Target, the DUF7344 domain-containing protein from Natrinema: MRQPHSTHLETDTVFAILSNPTDRSVVRYLCTVRETTVRELARQIATSERNDAPSEAGPTARPAVVTALHHNHLPRLDTHAVVSYDDSADNVTRGANFEEIEAFVEPLEARHVE

Starting minibinder: MSKKEKIIEALEELGGSNKKPIRKFIKSLRDDAENNGLSEDEFLDILLSILELFVEFQKKKKKKEKSQ

The two are predicted to dock like this:
């Protein structure tokens, strides 16, 4: 196999990613930054639970969310090239297919705007 | 057939032979809409927007192949 992943996302892969709130949150945060860490992602997911309510200091990263990102969400997103995940460096960046899924996240975020 | 059923059927057609990811996606959106107090009509508007994006996405793929 020349490539470990497709150069384009398949439709069912997009649906699988968008069906998962944690995966959606990862993609959404990477729309605002180009590079982050697993710990920062976990913090951002906790902060944006209901309404993205700002606070003077965000909550600490939940250990269960960090574990799920490390073992479930980030490896899957990396497999599809949505993110580039380096477990040893605790580093998450946009993958080659990030732009393809980015287009679908925007309407989901607009639900509260009407 | 209701409008909701037609939109869901169209989305499932786009998913091909494996319907599980689409069904999980629709369930996730319904749960999210319920948690945010959205109406059924607002939920259907979101589903329709997603359907249109997938249709446009597939059109771009076909257009690219043709221009090659």
């Amino acid at each position: 196999m020349r490539q470990p992943h497709s150069t384009h996302l398949e439709t069912d892969t997009v649906f699988a990613i968008l069906s998962n709130p944690t995966d959606r949150s990862v993609v959404r945060y990477l729309c605002t930054v180009r590079e982050t860490t697993v710990r920062e992602l976990a913090r951002q997911i906790a902060t944006s639970e209901r309404n993205d309510a700002p606070s003077e200091a965000g909550p600490t990263a939940r250990p269960a969310v960090v574990t799920a990102l490390h073992h479930n969400h980030l490896p899957r997103l990396d497999t599809h090239a949505v993110v580039s995940y380096d477990d040893s460096a605790d580093n998450v960046t946009r993958g080659a297919n990030f732009e393809e899924i980015e287009a679908f996240v925007e309407p989901l975020e607009a639900r509260h705007v009407e | 057939m209701s409008k909701k059923e037609k939109i869901i059927e169209a989305l499932e057609e786009l998913g091909g032979s494996n319907k599980k990811p689409i069904r999980k996606f629709i369930k996730s959106l319904r749960d999210d809409a319920e948690n945010n107090g959205l109406s059924e009509d607002e939920f259907l508007d979101i589903l329709l927007s997603i359907l249109e994006l997938f249709v446009e996405f597939q059109k771009k793929k076909k257009k690219k192949e043709k221009s090659q």

Every structure and outcome here is a computer prediction, not a laboratory measurement.

## Round 1

Keep or toss p.Glu42Ser, as far as binding goes? Either would do: predicted binding is about the same, and the starting design remains the current lead. Position 42, in binder helix 3, makes no steady contact with the target as glutamate or serine, which may be why losing the charge matters little.

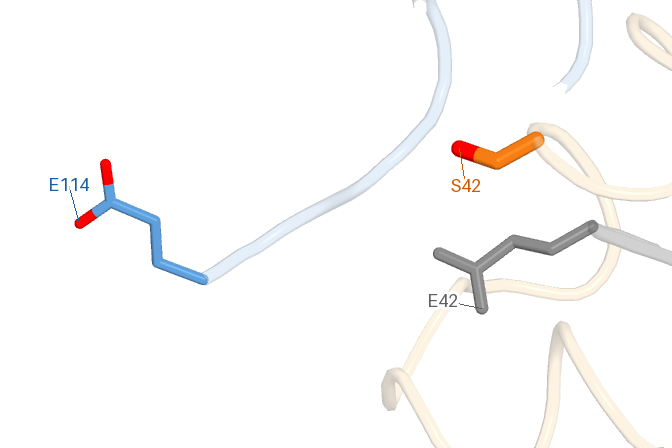
The p.Glu42Ser edit, with the old side chain in gray, the new one in orange and target Glu114 in blue. These views use one predicted model apiece and draw its polar contacts as dashes; some don't hold up in repeat predictions, and the text doesn't count them.

## Round 2

If the budget covers only improvements, does p.Ser49Thr with p.Phe57Tyr qualify? It doesn't; predicted binding is flat, so neither edit is kept. In binder helix 3, Thr49 rests against target Pro107, which serine only grazes. Tyr57 retains the ring's contacts with target Glu100 and Phe104, reaches His8, Leu9 and Val14, and hydrogen-bonds to Glu100 and the Leu9 backbone. Extra contacts need not add up to a gain.

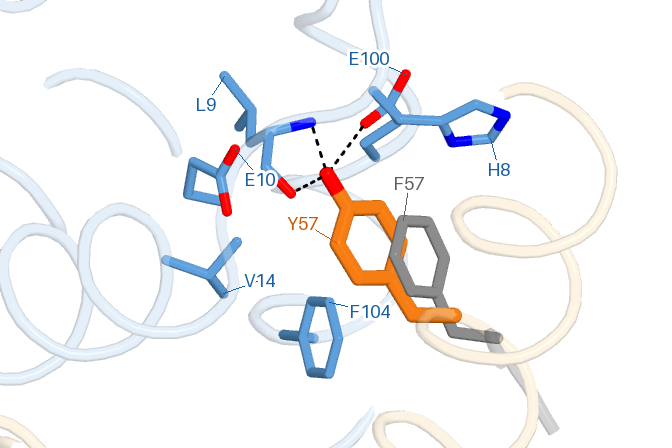
The p.Phe57Tyr edit with target His8, Leu9, Val14, Glu100 and Phe104.

## Round 3

Does p.Leu14Phe with p.Lys61Arg weaken the interaction? No, it is predicted to be essentially unaffected, and the current lead stands. Beforehand, Leu14 in binder helix 1 brushes target Thr11, and Lys61 in helix 3 lies against target His8. The variant cannot be placed reliably on the target, so its contacts are unknown and the tie deserves caution.

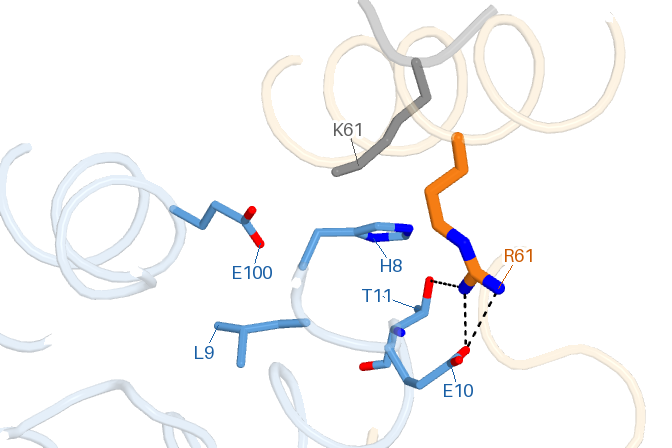
The p.Lys61Arg edit with target His8 through Thr11 and Glu100.

## Round 4

Is binding preserved, improved or reduced after p.Lys61Val? Greatly improved, in the prediction, and this becomes the current lead. Valine gives up lysine's contact with target His8 without a steady replacement. Elsewhere, binder Phe25 gains a backbone hydrogen bond to target Ser19, binder Phe57 meets target Thr11, and binder Leu29 leaves target Leu108. Removing a long, positive side chain may let the binder settle better, though the contacts don't fully explain so large a gain.

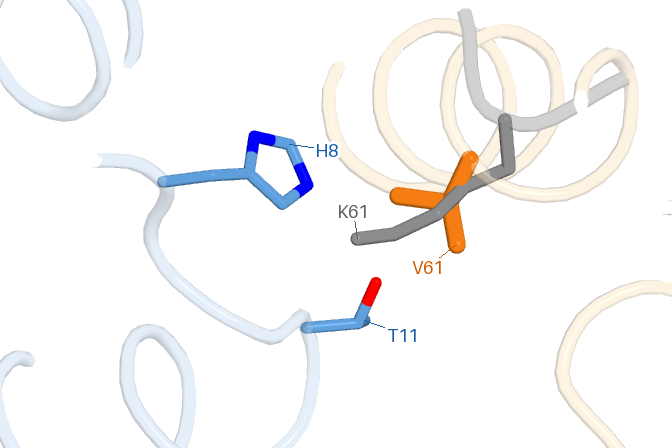
The p.Lys61Val edit with target His8 and Thr11, the old binder overlaid on the new pose.

## Round 5

Keep or toss p.Asp32Trp with p.Ile46Phe? Toss; predicted binding is far worse. In binder helix 2, Trp32 trades aspartate's salt bridge with target Arg24 for contact with Leu108. In helix 3, Phe46 keeps target Arg111 and adds Pro107 and Leu108, while binder Ile50 loses its hold on Leu108. The missing charge pair or crowding by the large rings could be responsible.

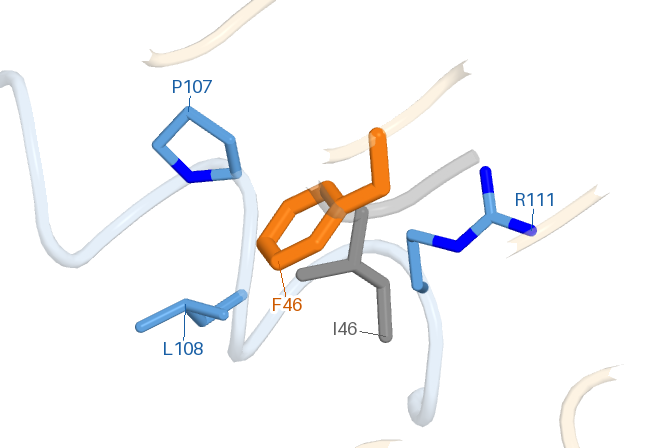
The p.Ile46Phe edit with target Pro107, Leu108 and Arg111.

## Round 6

With room only for gains, does p.Pro21Tyr qualify? It doesn't; predicted binding drops sharply. Proline, early in binder helix 2, sits against target Asp12, whereas tyrosine touches Ala16 instead. A compact residue may fit this spot better than a long aromatic one.

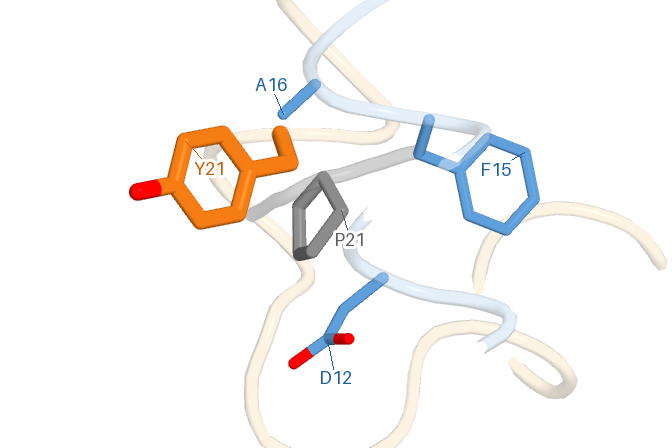
The p.Pro21Tyr edit with target Asp12, Phe15 and Ala16.

## Round 7

Does p.Asn35Arg with p.Ile50Met weaken the interaction? No, the modelled interaction tightens, and both edits join the current lead. Position 35 in binder helix 2 has no steady target contact before or after. In helix 3, Met50 keeps isoleucine's contacts with target Pro107 and Leu108 and also reaches Phe104. A longer, flexible nonpolar chain plausibly suits this hydrophobic patch, but neither edit is tested alone.

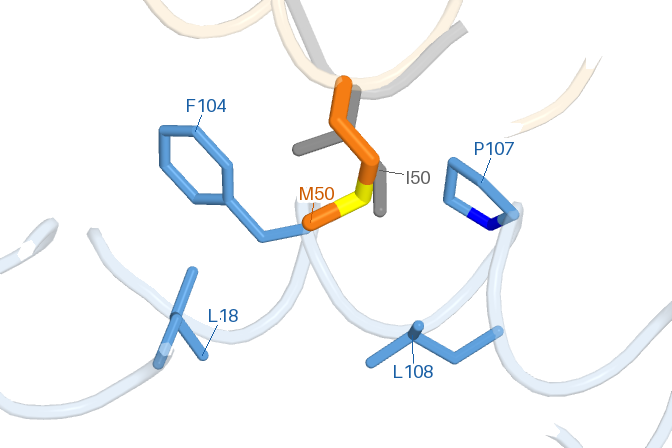
The p.Ile50Met edit with target Leu18, Phe104, Pro107 and Leu108.

## Round 8

Does p.Gln58Lys preserve, improve or reduce binding? It reduces predicted binding and is dropped. At this position in binder helix 3, glutamine and lysine both merely skim target Thr11. The added positive charge may be unwelcome, but the contacts offer no explanation.

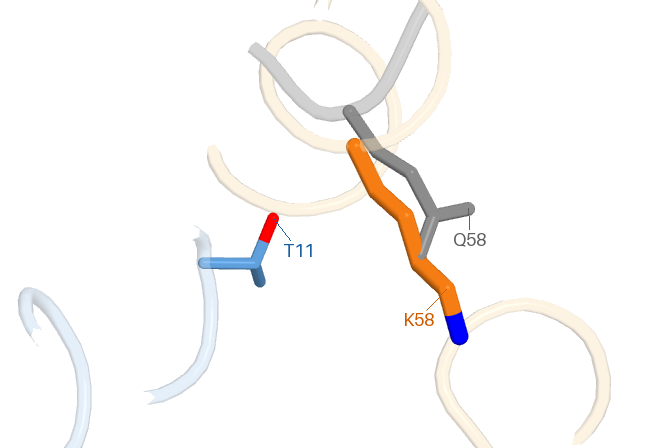
The p.Gln58Lys edit with target Thr11.

## Round 9

Should p.Phe54Tyr with p.Lys64Met be kept or tossed? Tossed; computed binding worsens greatly. In binder helix 3, Phe54 nestles among target Val14, Phe15, Leu18 and Phe104. Tyrosine gains a hydrogen bond to target Thr11 but loses Leu18, and Met64 loses lysine's faint contact with target His8. Binder Phe57 also leaves target Leu9 and Thr11, and binder Phe25 loses its backbone bond to target Ser19. A hydroxyl may sit poorly in this greasy pocket, although either edit could contribute.

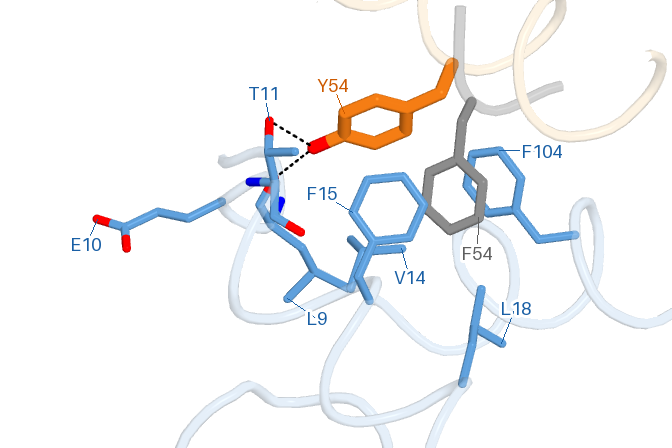
The p.Phe54Tyr edit with target Thr11, Val14, Phe15, Leu18 and Phe104.

## Round 10

Does p.Gln58Asn earn a place on a budget reserved for better binding? It doesn't; predicted binding stays level. The shorter amide touches and hydrogen-bonds to target Thr11, which glutamine hardly reaches. The new bond may do little more than replace one with water.

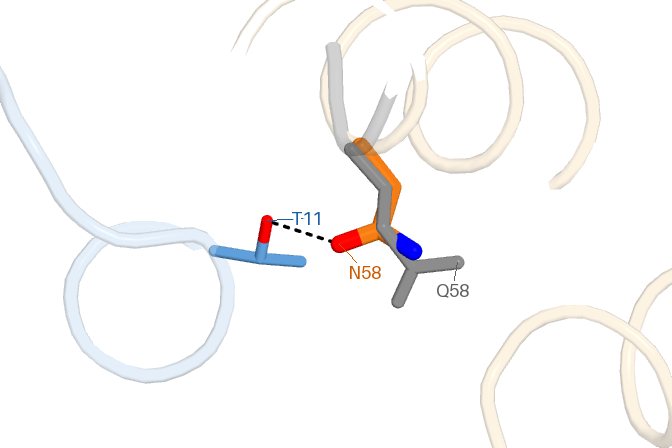
The p.Gln58Asn edit with target Thr11.

## Round 11

Is the interaction weakened by p.Phe25Arg with p.Val61Ala? Yes, it is predicted to weaken greatly, so the current lead holds. Phe25 in binder helix 2 lies against target Phe15 and Leu18. The variant adopts a different pose, with Arg25 hydrogen-bonding to the backbone of target His71, and Ala61 lacking valine's slight contact with target Leu9. Putting a charge in place of a hydrophobic anchor is a plausible cause, though it is not isolated here.

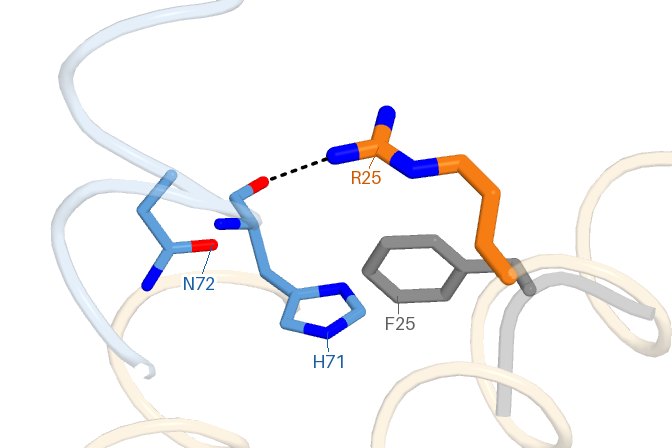
The p.Phe25Arg edit with target His71 and Asn72, the old binder overlaid on the new pose.

## Round 12

Is binding preserved, improved or reduced following p.Ser28Thr and p.Met50Arg? Predicted binding is much reduced, and both edits are discarded. Ser28 in binder helix 2 hydrogen-bonds to target Arg24 and the Ser19 backbone, while binder Met50 covers target Phe104, Pro107 and Leu108. The variant has no trustworthy pose to compare. Threonine's methyl might crowd a tight site, or arginine might clash with the nonpolar patch.

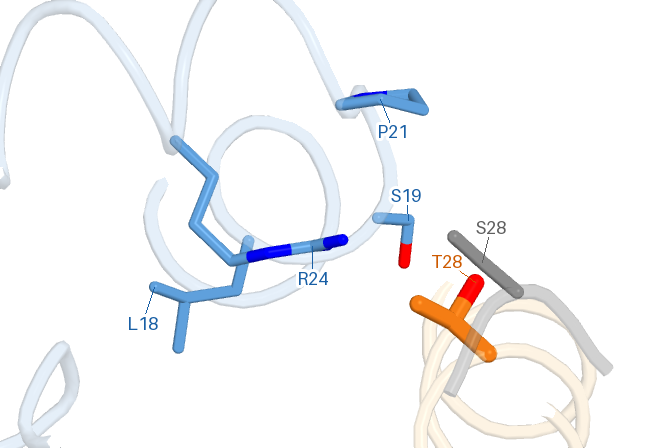
The p.Ser28Thr edit with target Leu18, Ser19, Pro21 and Arg24.

## Round 13

Keep or toss p.Asn36Arg? Either, since predicted binding hardly moves; the current lead keeps asparagine. In binder helix 2, Asn36 only brushes target His112, Val113 and Glu114. Arginine hydrogen-bonds to the backbones of target Leu108 and Ala110 but comes close to the like charge of Arg111. Binder Pro21 also loses target Phe15, and binder Ile46 loses target Arg111, so gains and costs may cancel.

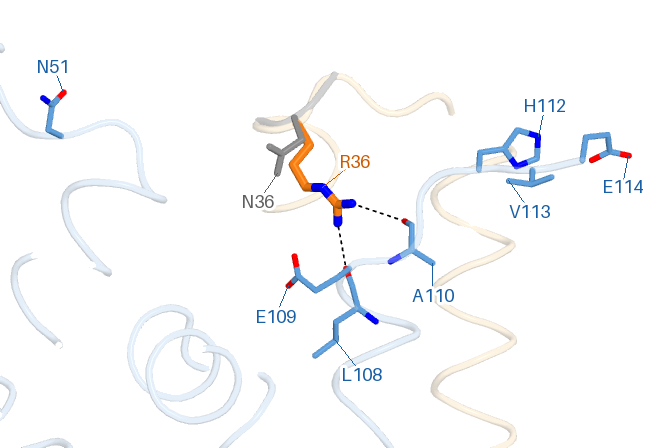
The p.Asn36Arg edit with target Leu108, Ala110 and His112 through Glu114.

## Round 14

If only improvements go forward, does p.Lys19Leu with p.Phe54Ile qualify? It doesn't; modelled binding falls steeply. Leu19 in binder helix 2 loses lysine's glancing contact with target Asp12. Binder Ile54 keeps target Val14, Phe15 and Phe104 but misses Leu18. Although binder Leu14 and Leu51 gain target Phe15, binder Phe57 loses target Val14, and binder Phe25 loses its backbone bond to target Ser19. As in round 9, the pocket may prefer phenylalanine's shape, but a second edit clouds the comparison.

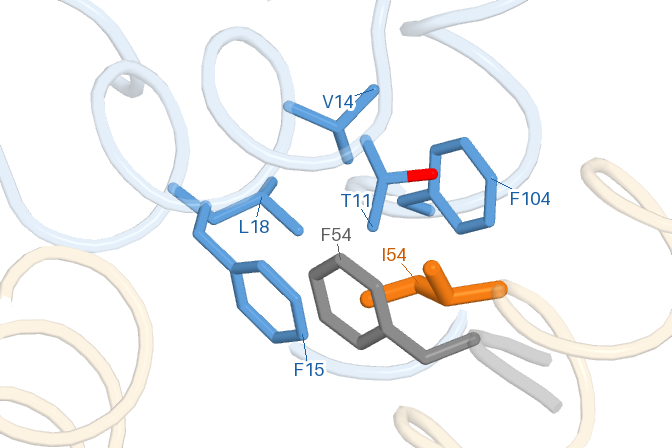
The p.Phe54Ile edit with target Val14, Phe15, Leu18 and Phe104.

## Round 15

Does p.Ser28Ile with p.Lys64Leu weaken the interaction? Yes, severely in the prediction, and neither edit is kept. Binder Ile28 still touches target Ser19 but has no hydroxyl for serine's hydrogen bonds, and binder Asp32 loses its salt bridge with target Arg24. Binder Leu64 now rests on target His8, while binder Leu14 and Lys24 gain target Phe15 and Ser19, respectively. This added packing seems unable to replace the polar network.

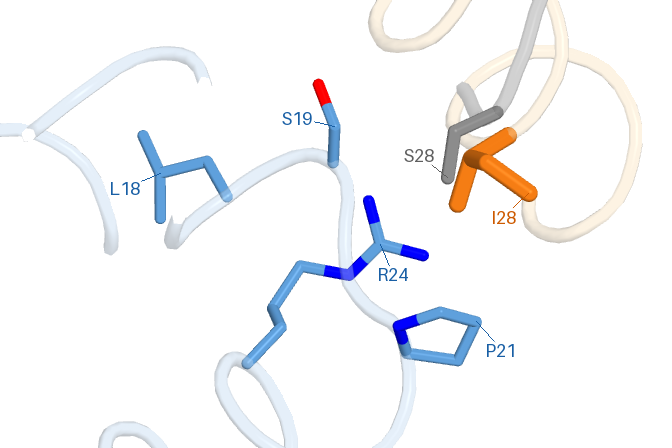
The p.Ser28Ile edit with target Leu18, Ser19, Pro21 and Arg24.

## Round 16

After p.Asp32Val and p.Phe57Ser, is binding preserved, improved or reduced? It is predicted to be far weaker, leaving the current lead in place. Binder Asp32 pairs with target Arg24 and touches Val113 and Glu114, while binder Phe57 spans target Leu9, Thr11, Val14, Glu100 and Phe104. No dependable pose emerges for the variant. Valine cannot form a salt bridge and serine lacks the ring's broad surface, so either loss could matter.

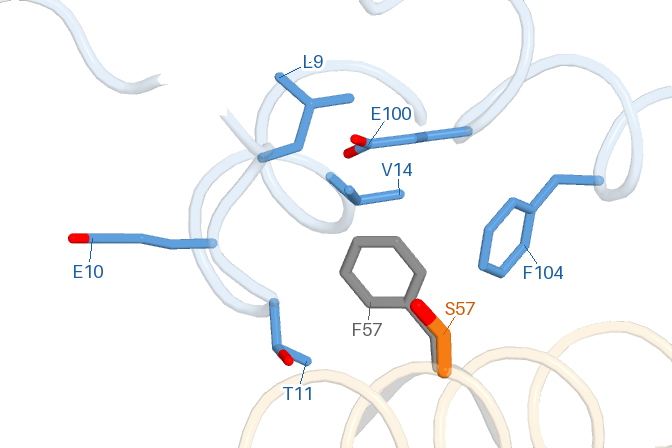
The p.Phe57Ser edit with target Leu9, Thr11, Val14, Glu100 and Phe104, the variant overlaid on the earlier pose.

## Round 17

Keep or toss p.Asn18Leu with p.Lys64Arg? Keep; predicted binding improves, and this becomes the current lead. In binder helix 2, Leu18 meets target Thr11, Asp12 and Phe15, whereas asparagine has no steady partner. In helix 3, Arg64 lies against target His8, which lysine only grazes, and hydrogen-bonds to the Leu9 backbone. Added nonpolar surface, arginine's reach or both may help.

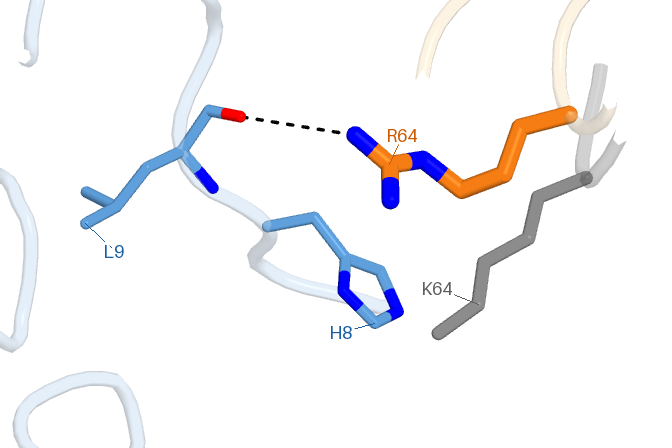
The p.Lys64Arg edit with target His8 and Leu9.

## What the target wants

The best design carries p.Asn18Leu, p.Asn35Arg, p.Ile50Met, p.Lys61Val and p.Lys64Arg. Its interface is confidently modelled, and it is predicted to bind far better than the start.

Final sequence: MSKKEKIIEALEELGGSLKKPIRKFIKSLRDDAERNGLSEDEFLDILLSMLELFVEFQKKVKKREKSQ

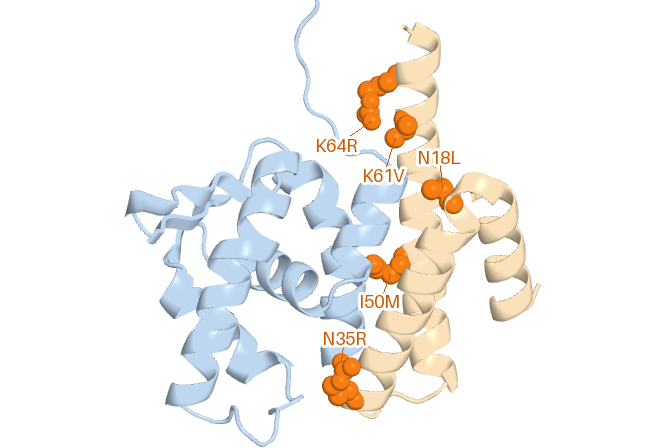
The final complex, with the target in pale blue, the binder in pale orange and side chains that differ from the start as orange spheres.

The predictions favor a hydrophobic core built on binder phenylalanines: Phe25 against target Phe15 and Leu18, Phe54 among target Val14, Phe15 and Phe104, and Phe57 across target Leu9, Thr11, Val14 and Phe104. Tyrosine appears tolerable at binder position 57. Binder Leu18 and Met50 extend this core, though each arrives with a partner edit.

Beside the core, the predictions favor a small hydroxyl at binder position 28 and a negative charge at 32, together engaging target Ser19 and Arg24. Near target His8 and Leu9, they favor valine over lysine at binder position 61, the only gain traced to a single edit, and possibly arginine at 64.

They argue against tyrosine at binder position 21 and lysine at 58. With less certainty, because the edits come in pairs, they also discourage arginine at 25 or 50, branched side chains at 28, serine at 57, and replacing Asp32 or Phe54.